Designing a binder for the ribonuclease P protein component

An arginine on a strand, with a leucine and an isoleucine from neighbouring strands close by, sets the tone of this site: positive charge and greasy surface side by side. It belongs to the protein component of bacterial ribonuclease P, here from Deinococci, which helps an RNA enzyme mature transfer RNA. The binder is a 92-residue miniprotein.

Target sequence: MLLGSLKGDYAFRRLQKGQAGYSKYLSVRWRGDQEGRIRVGIIVTKKLGKAVKRNLVRRRLLEALRALLREVNFMQGALFKKMPSFSLLIIARPEAVQATYKELEQSLRHALIRAKLIQ

Starting binder sequence: DKIEEELEEITDAFLFIFPEGISFSEIDLSDFEFFDGGDFSSEKFSKPAEEFFKAASKIAEEARDNGYSEEEFAKALYEAVEPFLEKEEESQ

Backbone model:
């Protein structure tokens, strides 16, 4: 229950450590939890461009993330004893509108490694 | 259930954004997309979530203008979300 959890823990929310990673086209922050699922937020501000371009960047980042997580999970499948469980926030820089899909994927991979979410 | 998840997602996003220094006036609800289990959601945020987002945005801007620590901002944000959670519980 959110209310009970927040009241018991709000004084120490700063200990709820979002690990961050920065790269050329984006920043990521994540936090582990015990909910047994992956939640992803993608923020693409209006400074990046018109809605069509922003949606393209969102779709490419989500697809790149799915590919990376499938790759990591596939290679680590038998070694992981639990399903991954975390919340992830991706903030795209305005420059991301200029990036190819491959550049976005590499930038995302790099940021996630720096954030220590993947190896 | 769904509303509580929306409020939690918005709350967590504000807590993550606050130290970044990004202007909250440059971000609106349409800039946030949340995906559960990796699937896209085409559903709009509920009305309570939209109202909370507006309140949180105001709180975040005031917190930065007044030099709040992350801790002070978190307290203010959690206090602001509480009335929305009470409405959620009563509907059960």
């Amino acid at each position: 229950m959110l209310l009970g959890s927040l009241k018991g823990d709000y004084a120490f929310r700063r200990l709820q450590k979002g690990q961050a990673g920065y790269s050329k086209y984006l920043s990521v922050r994540w936090r582990g939890d015990q909910e047994g699922r992956i939640r992803v937020g993608i923020i693409v501000t209006k400074k990046l461009g018109k809605a069509v371009k922003r949606n393209l960047v969102r779709r490419r980042l989500l697809e790149a993330l799915r590919a990376l997580l499938r790759e990591v999970n596939f290679m680590q499948g038998a070694l992981f004893k639990k399903m991954p469980s975390f919340s992830l926030l991706i903030i795209a820089r305005p420059e991301a509108v200029q990036a190819t899909y491959k550049e976005l994927e590499q930038s995302l991979r790099h940021a996630l490694i720096r954030a220590k979410l993947i190896q | 259930d769904k509303i509580e998840e929306e409020l939690e997602e918005i709350t967590d996003a504000f807590l993550f954004i606050f130290p970044e220094g990004i202007s909250f006036s440059e971000i609106d609800l349409s800039d946030f997309e949340f995906f559960d289990g990796g699937d896209f959601s085409s559903e709009k945020f509920s009305k309570p979530a939209e109202e909370f987002f507006k309140a949180a945005s105001k709180i975040a801007e005031e917190a930065r203008d007044n030099g709040y620590s992350e801790e002070e901002f978190a307290k203010a944000l959690y206090e602001a979300v509480e009335p929305f959670l009470e409405k959620e519980e009563e509907s059960q």

That arginine is the target's Arg29, and its neighbours are Leu89 and Ile91. More target arginines and lysines surround them, along with a helix running from Asp9 to Arg14. The binder meets this surface with its first helix, a loop and short strand (residues 22 to 40), and its third helix. All the structures and binding results below are calculated by computer; none has been measured in a laboratory. Each mutant is compared with the parent sequence, meaning the best design so far.

1. My supervisor wants this checked: is the Phe16→Ala mutant a better binder than the parent sequence? Phe16, on the binder's first helix, lies against the target's Arg29 and Leu89, and its backbone hydrogen-bonds to Arg29. No, it is predicted to be a far poorer binder, so the parent sequence stays. The model cannot place the alanine reliably, so its contacts are unknown. A likely reason is that alanine is too small to replace the aromatic ring.

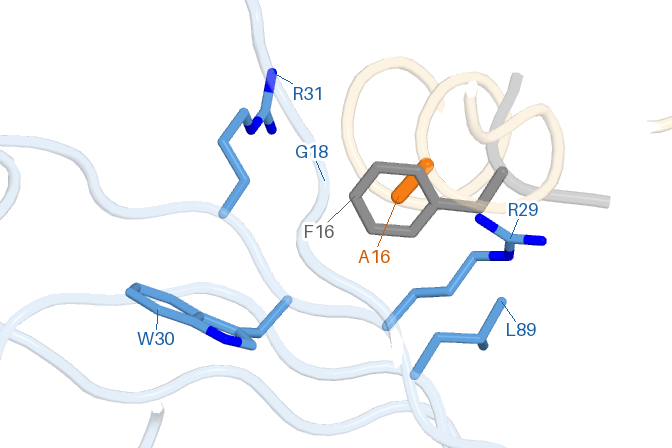
Phe16→Ala laid onto the earlier design's pose, with the old side chain in gray, the new one in orange and target residues including Arg29, Trp30 and Leu89 in blue. The close-ups each come from a single predicted structure, whose polar contacts are dashed; some don't hold up in repeat predictions, and the text doesn't count them.

2. Could you give me your verdict on Glu26→Asp: a help, a hindrance, or neither? Glu26 sits in the binder's loop, touching the target's Lys47 and forming a salt bridge with it. Neither, really: predicted binding is about the same, and the swap is not kept. Asp26 makes the same contact and the same salt bridge, which fits a change that shortens the side chain but preserves its charge.

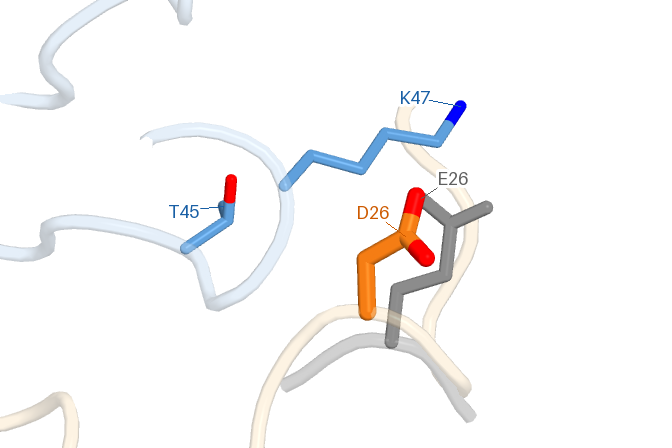
Glu26→Asp beside the target's Thr45 and Lys47.

3. Tell me plainly whether Glu5→Tyr helps or harms binding. Glu5, near the start of the binder's first helix, forms a salt bridge with the target's Arg37. It harms, by the model's prediction, though not drastically, and the parent sequence is unchanged. Tyrosine's position is not modelled dependably, so the contacts leave the cause open.

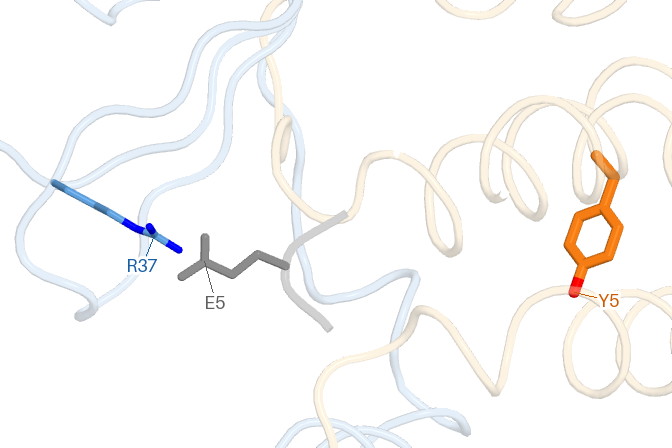
Glu5→Tyr laid onto the earlier design's pose, beside the target's Arg37.

4. What does Tyr78→Asp do to the interaction with the target? Tyr78, on the binder's third helix, rests against the target's Leu6 and Tyr10. The swap is predicted to tighten the interaction, and it is carried forward. The Asp78 side chain hydrogen-bonds to the target's backbone at Asp9, Tyr10, Ala11 and Phe12, and it also touches Gly8. The likely reason is that a small, polar side chain suits this stretch of exposed backbone better than a bulky ring.

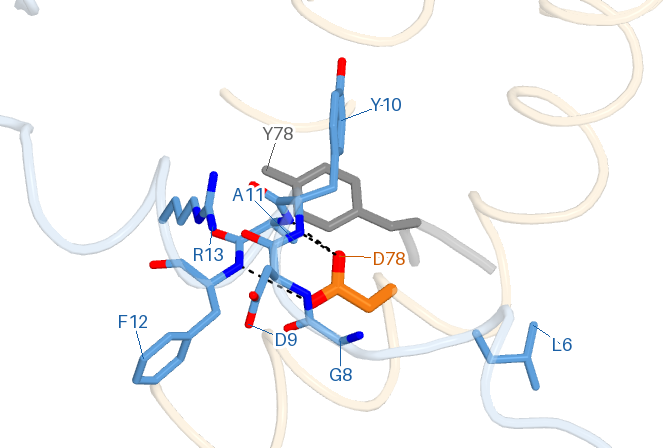
Tyr78→Asp beside target residues including Gly8, Asp9, Tyr10, Ala11 and Phe12.

5. Is the mutant with Leu7→Ser, Ala13→Arg and Glu20→Ile a better binder than the parent sequence? All three positions lie on the binder's first helix. Leu7 only grazes the target's Tyr10, and Ala13 makes equally slight contact with Ile43 and Leu89. Glu20 touches Tyr22 and hydrogen-bonds to Ser27. No, it is predicted to be a much poorer binder, and none of the swaps is kept. The new side chains have no trustworthy placement. Adding an arginine to a site already rich in positive charge may contribute, but the three effects cannot be separated.

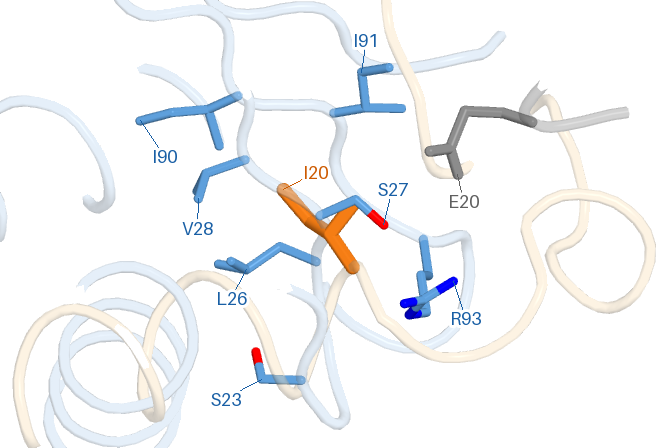
Glu20→Ile laid onto the earlier design's pose, beside target residues including Ser27, Val28 and Ile91.

6. Glu26→Asp returns, now in a parent sequence that carries Asp78: a help, a hindrance, or neither? Here Glu26 pairs backbone to backbone with the target's Lys46 and forms a salt bridge with Lys47. A help, the prediction says this time, and Asp26 is carried forward. Yet Asp26 makes only slight contact with the two lysines. Elsewhere, the binder's Asp39 gains a backbone hydrogen bond to the target's Arg66, and Phe40 now touches that arginine. These contacts do not clearly explain the gain.

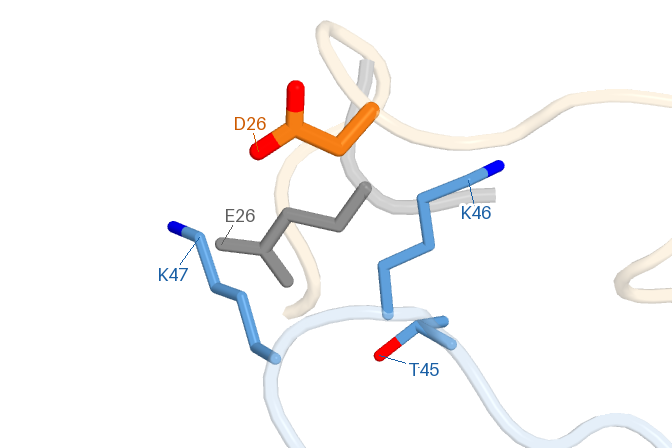
Glu26→Asp beside the target's Thr45, Lys46 and Lys47.

7. Does Asp12→Glu help or harm binding? Asp12, on the binder's first helix, forms salt bridges with the target's Arg14 and Arg31. It harms, according to the prediction, and Asp12 stays. Glu12 keeps both salt bridges, so lost charge is not the explanation. The extra length may fit less comfortably: contacts elsewhere disappear, including that between the binder's Phe34 and the target's Leu89.

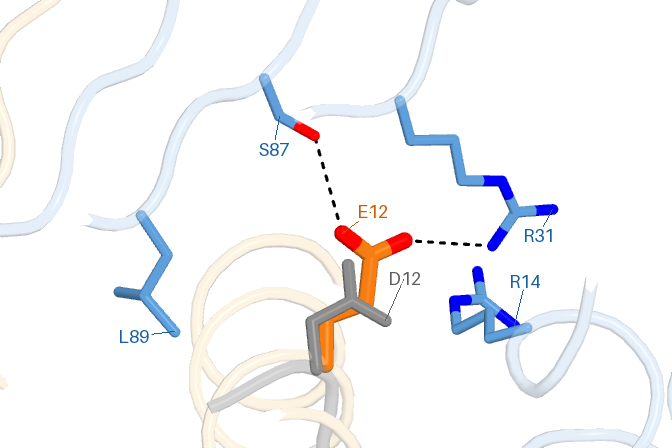
Asp12→Glu beside the target's Arg14, Arg31, Ser87 and Leu89.

8. Say what Phe35→Tyr, Gly37→Met and Lys75→Arg do together. Phe35, on the binder's strand, pairs through its backbone with the target's Val40 and touches Ile42 and Leu62. Gly37 pairs through its backbone with Ile38, while Lys75, on the third helix, has no steady contact. The trio is predicted to tighten the interaction, and all three are carried forward. Both backbone pairings survive. Tyr35 also reaches Arg58; Met37 covers Ile38, Val40, Leu62, Leu65, Arg66 and Leu69; and Arg75 forms a salt bridge with Asp9, hydrogen-bonds to the backbone of Gly8 and touches Phe12. The added greasy and charged contacts probably help, but the credit is shared.

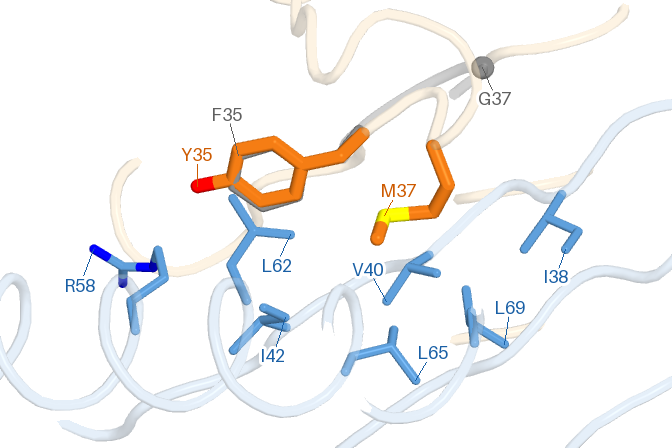
Phe35→Tyr and Gly37→Met beside target residues including Val40, Ile42, Arg58, Leu62 and Leu65.

9. Is the Asp12→His mutant a better binder than the parent sequence? Asp12 still holds its salt bridges with the target's Arg14 and Arg31. No, the model expects a far poorer binder, and Asp12 remains. His12 turns up against Arg29, Trp30 and Leu89 instead. The probable cost is the negative charge that answers the two arginines.

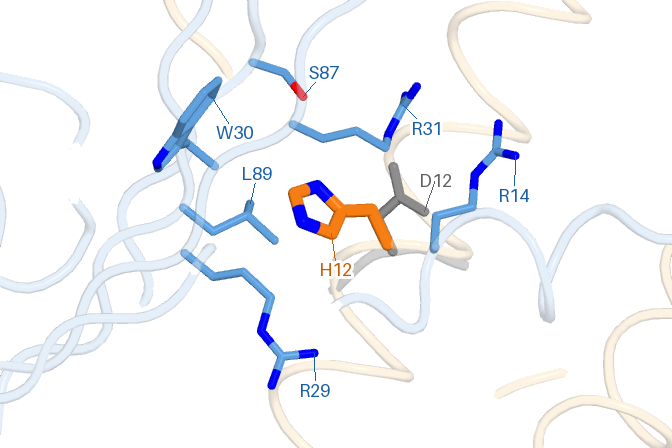
Asp12→His beside target residues including Arg14, Arg29, Trp30, Arg31 and Leu89.

10. What is your verdict on Asp31→Gly with Glu33→Val? Asp31, in the binder's loop, touches the target's Val44 and forms salt bridges with Arg54 and Arg58. Glu33, on the strand, pairs backbone to backbone with Ile42 and forms a salt bridge with Arg58. A help, on the model's reckoning, and both swaps are carried forward. Gly31 gains backbone pairing with Val44, while Val33 keeps its pairing with Ile42 and still touches Arg58. The new pairing may offset the lost salt bridges, but neither swap can be credited alone.

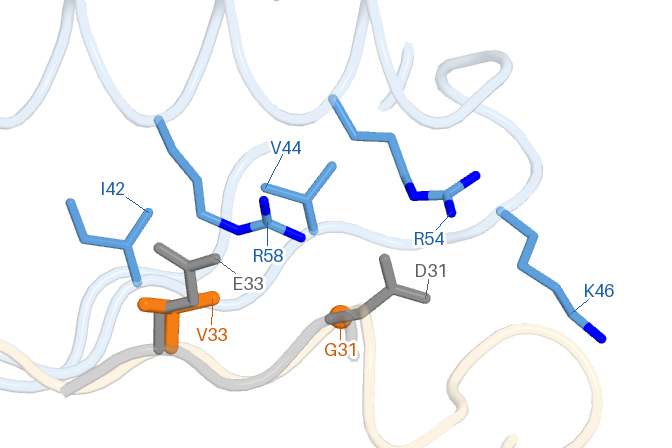
Asp31→Gly and Glu33→Val beside the target's Ile42, Val44, Lys46, Arg54 and Arg58.

11. Tell me plainly: does Phe32→Tyr help or harm? Phe32, on the binder's strand, lies against the target's Ile43. It harms, and the predicted loss is large, so Phe32 stays. Tyr32 touches Leu89 rather than Ile43. The added hydroxyl is probably unwelcome beside such greasy side chains.

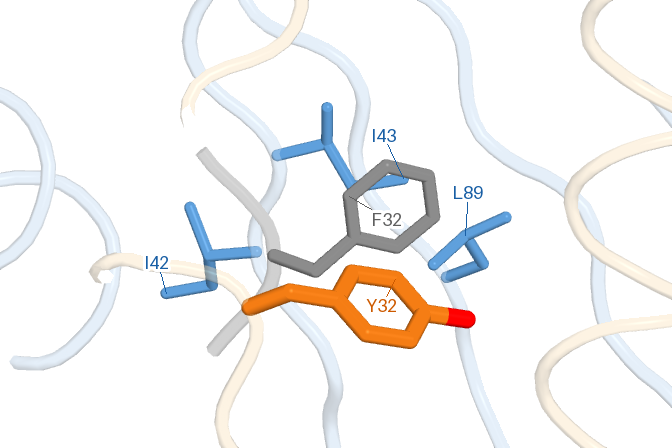
Phe32→Tyr beside the target's Ile42, Ile43 and Leu89.

12. What happens to the interaction with Glu8→Met, Asp26→Ser and Leu85→Lys together? Glu8, on the first helix, forms a salt bridge with the target's Arg14 and a backbone hydrogen bond to Tyr10. Asp26 now pairs through its backbone with Lys46 and forms a salt bridge with Lys47. Leu85, on the third helix, touches Tyr10. The interaction is predicted to loosen severely, and no swap is kept. The model gives no reliable position for the new side chains. Losing two negative charges that face positive residues is a plausible cause, though the swaps are not tested separately.

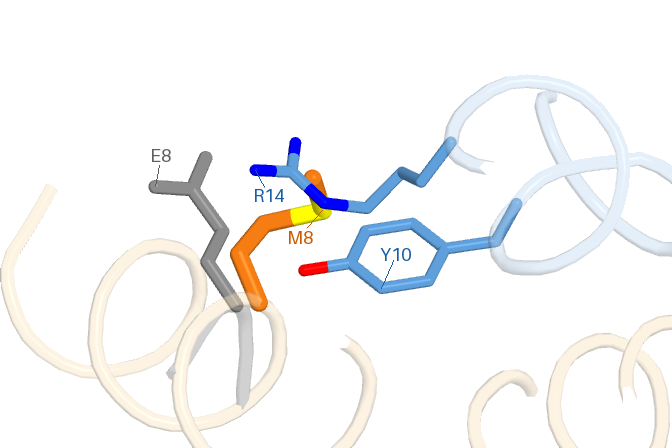
Glu8→Met laid onto the earlier design's pose, beside the target's Tyr10 and Arg14.

13. Is the Phe16→Ile mutant a better binder than the parent sequence? Phe16 now touches the target's Ser27, Val28, Arg29, Leu89 and Ile91. No, it is predicted to be a much poorer binder, and Phe16 stays. Ile16 keeps Arg29, Leu89 and Ile91 but loses Ser27 and Val28. Being greasy is apparently not enough; the larger aromatic ring seems to matter.

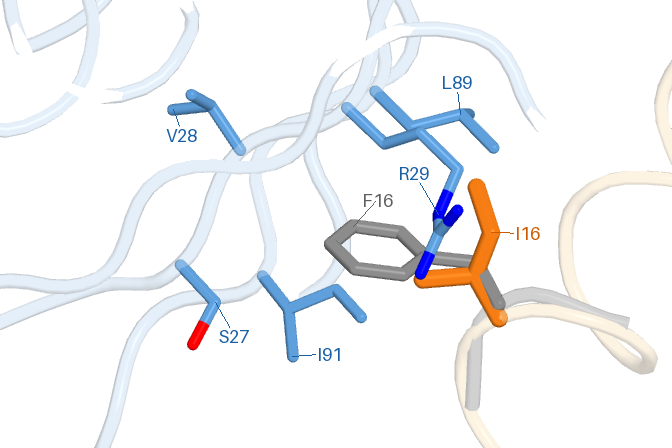
Phe16→Ile beside the target's Ser27, Val28, Arg29, Leu89 and Ile91.

14. Glu5→Arg: a help, a hindrance, or neither? Glu5 forms salt bridges with the target's Arg37 and Arg39. A help, in the model's view, and Arg5 is carried forward. This is surprising, because Arg5 touches Arg39 and sits near both arginines with the same charge. The contacts do not explain the gain. They also suggest that losing the acid cannot, by itself, account for the setback with tyrosine here.

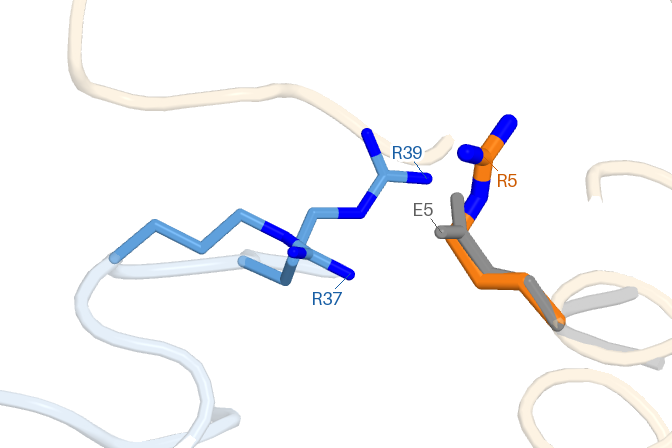
Glu5→Arg beside the target's Arg37 and Arg39.

15. Does Glu70→Phe help or harm binding? Glu70, on the binder's third helix, touches the target's Leu15. It harms, the model predicts, and Glu70 stays. Phe70 still touches Leu15 but reaches no new target residue. Meanwhile Arg75 loses its hydrogen bond to the backbone of Gly8, and Ala74 loses Phe12. The bulkier ring may disturb its surroundings.

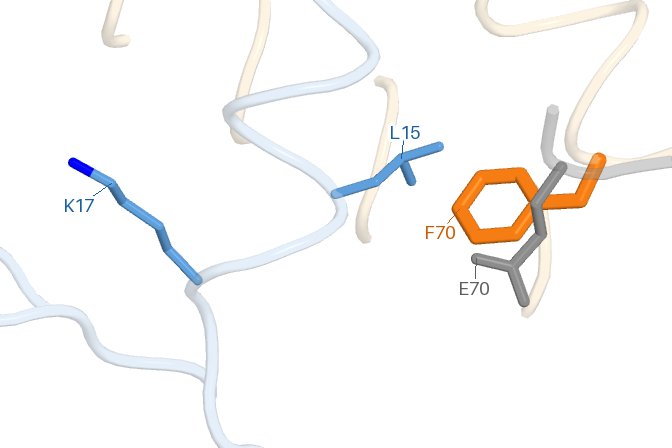
Glu70→Phe beside the target's Leu15 and Lys17.

16. Say what Phe16→Ala, Phe40→Pro and Glu86→Ala do together. Phe16 has the same five target neighbours as before, Phe40 in the loop touches Leu62 and Arg66, and Glu86 on the third helix has no steady contact. The interaction is predicted to loosen greatly, and the parent sequence is unchanged. Ala16 touches only Arg29, with a backbone hydrogen bond to it, and Pro40 merely grazes Arg66. Lost aromatic bulk at 16 is the likeliest factor, since that swap alone also does badly; the share of the other two is unknown.

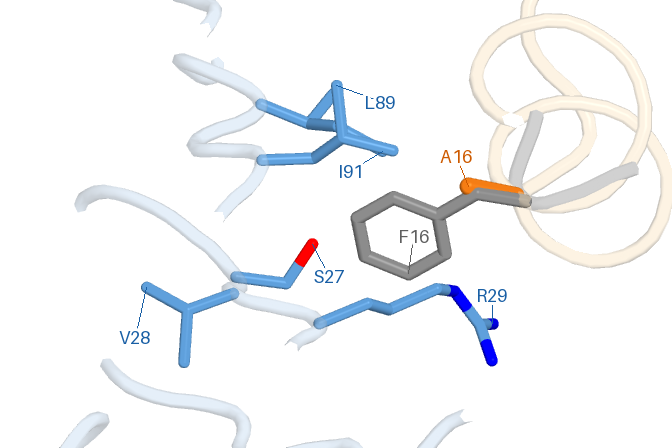
Phe16→Ala beside the target's Ser27, Val28, Arg29, Leu89 and Ile91.

17. Is the Glu71→Arg mutant a better binder than the parent sequence? Glu71, on the third helix, touches the target's Phe12. No, a poorer one is predicted, and Glu71 stays. Arg71 still touches Phe12, but the binder's Arg75 loses its contact with Phe12 and its hydrogen bond to the backbone of Gly8. Repulsion between two arginines one helical turn apart may be responsible.

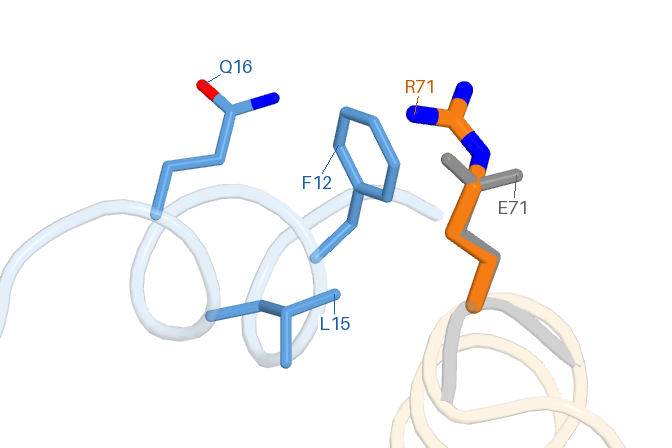
Glu71→Arg beside the target's Phe12, Leu15 and Gln16.

The best design overall is therefore the one completed by Glu5→Arg. It also carries Asp26, Gly31, Val33, Tyr35, Met37, Arg75 and Asp78, and it is predicted to bind far better than the starting design.

Final binder sequence: DKIERELEEITDAFLFIFPEGISFSDIDLSGFVFYDMGDFSSEKFSKPAEEFFKAASKIAEEARDNGYSEEEFARALDEAVEPFLEKEEESQ

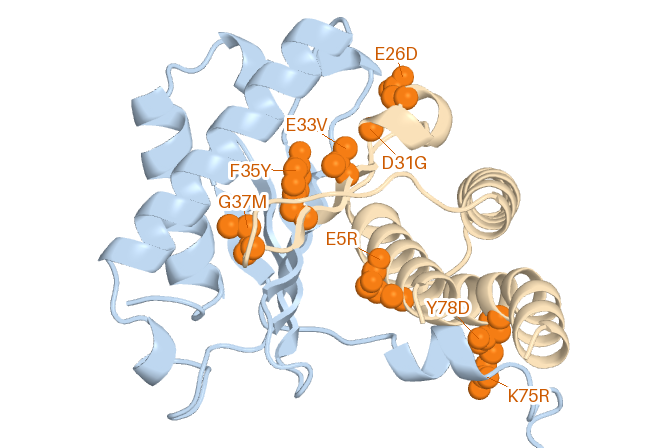
The whole final complex, with the target in pale blue, the binder in pale orange and the side chains that differ from the start as orange spheres.

What does this target want from a binder? The predictions favor a large aromatic at binder position 16, against the target's Arg29, Leu89 and Ile91; alanine and isoleucine both fall well short. They favor phenylalanine at 32, without tyrosine's hydroxyl, and aspartate at 12, facing Arg14 and Arg31, where neither a longer acid nor histidine serves as well. At 78, a short acid that hydrogen-bonds to the target's backbone from Tyr10 to Phe12 looks better than tyrosine.

The binder's strand and its flanking loops should keep their backbone pairing with the target's residues 38 to 44. Glycine at 31, valine at 33, tyrosine at 35 and methionine at 37 sit well there, and arginine at 75 suits Asp9, but these swaps arrive in groups, so their separate worth is unsettled. Glutamate is the better choice at 70 and 71 than the one alternative tried at each. Aspartate at 26 is neutral in one setting and helpful in another.

Avoid shrinking the aromatic at 16 or removing the acid at 12. Do not treat charge matching as a complete guide, though: arginine at 5 is favored despite the target arginines beside it, for reasons the contacts leave unexplained.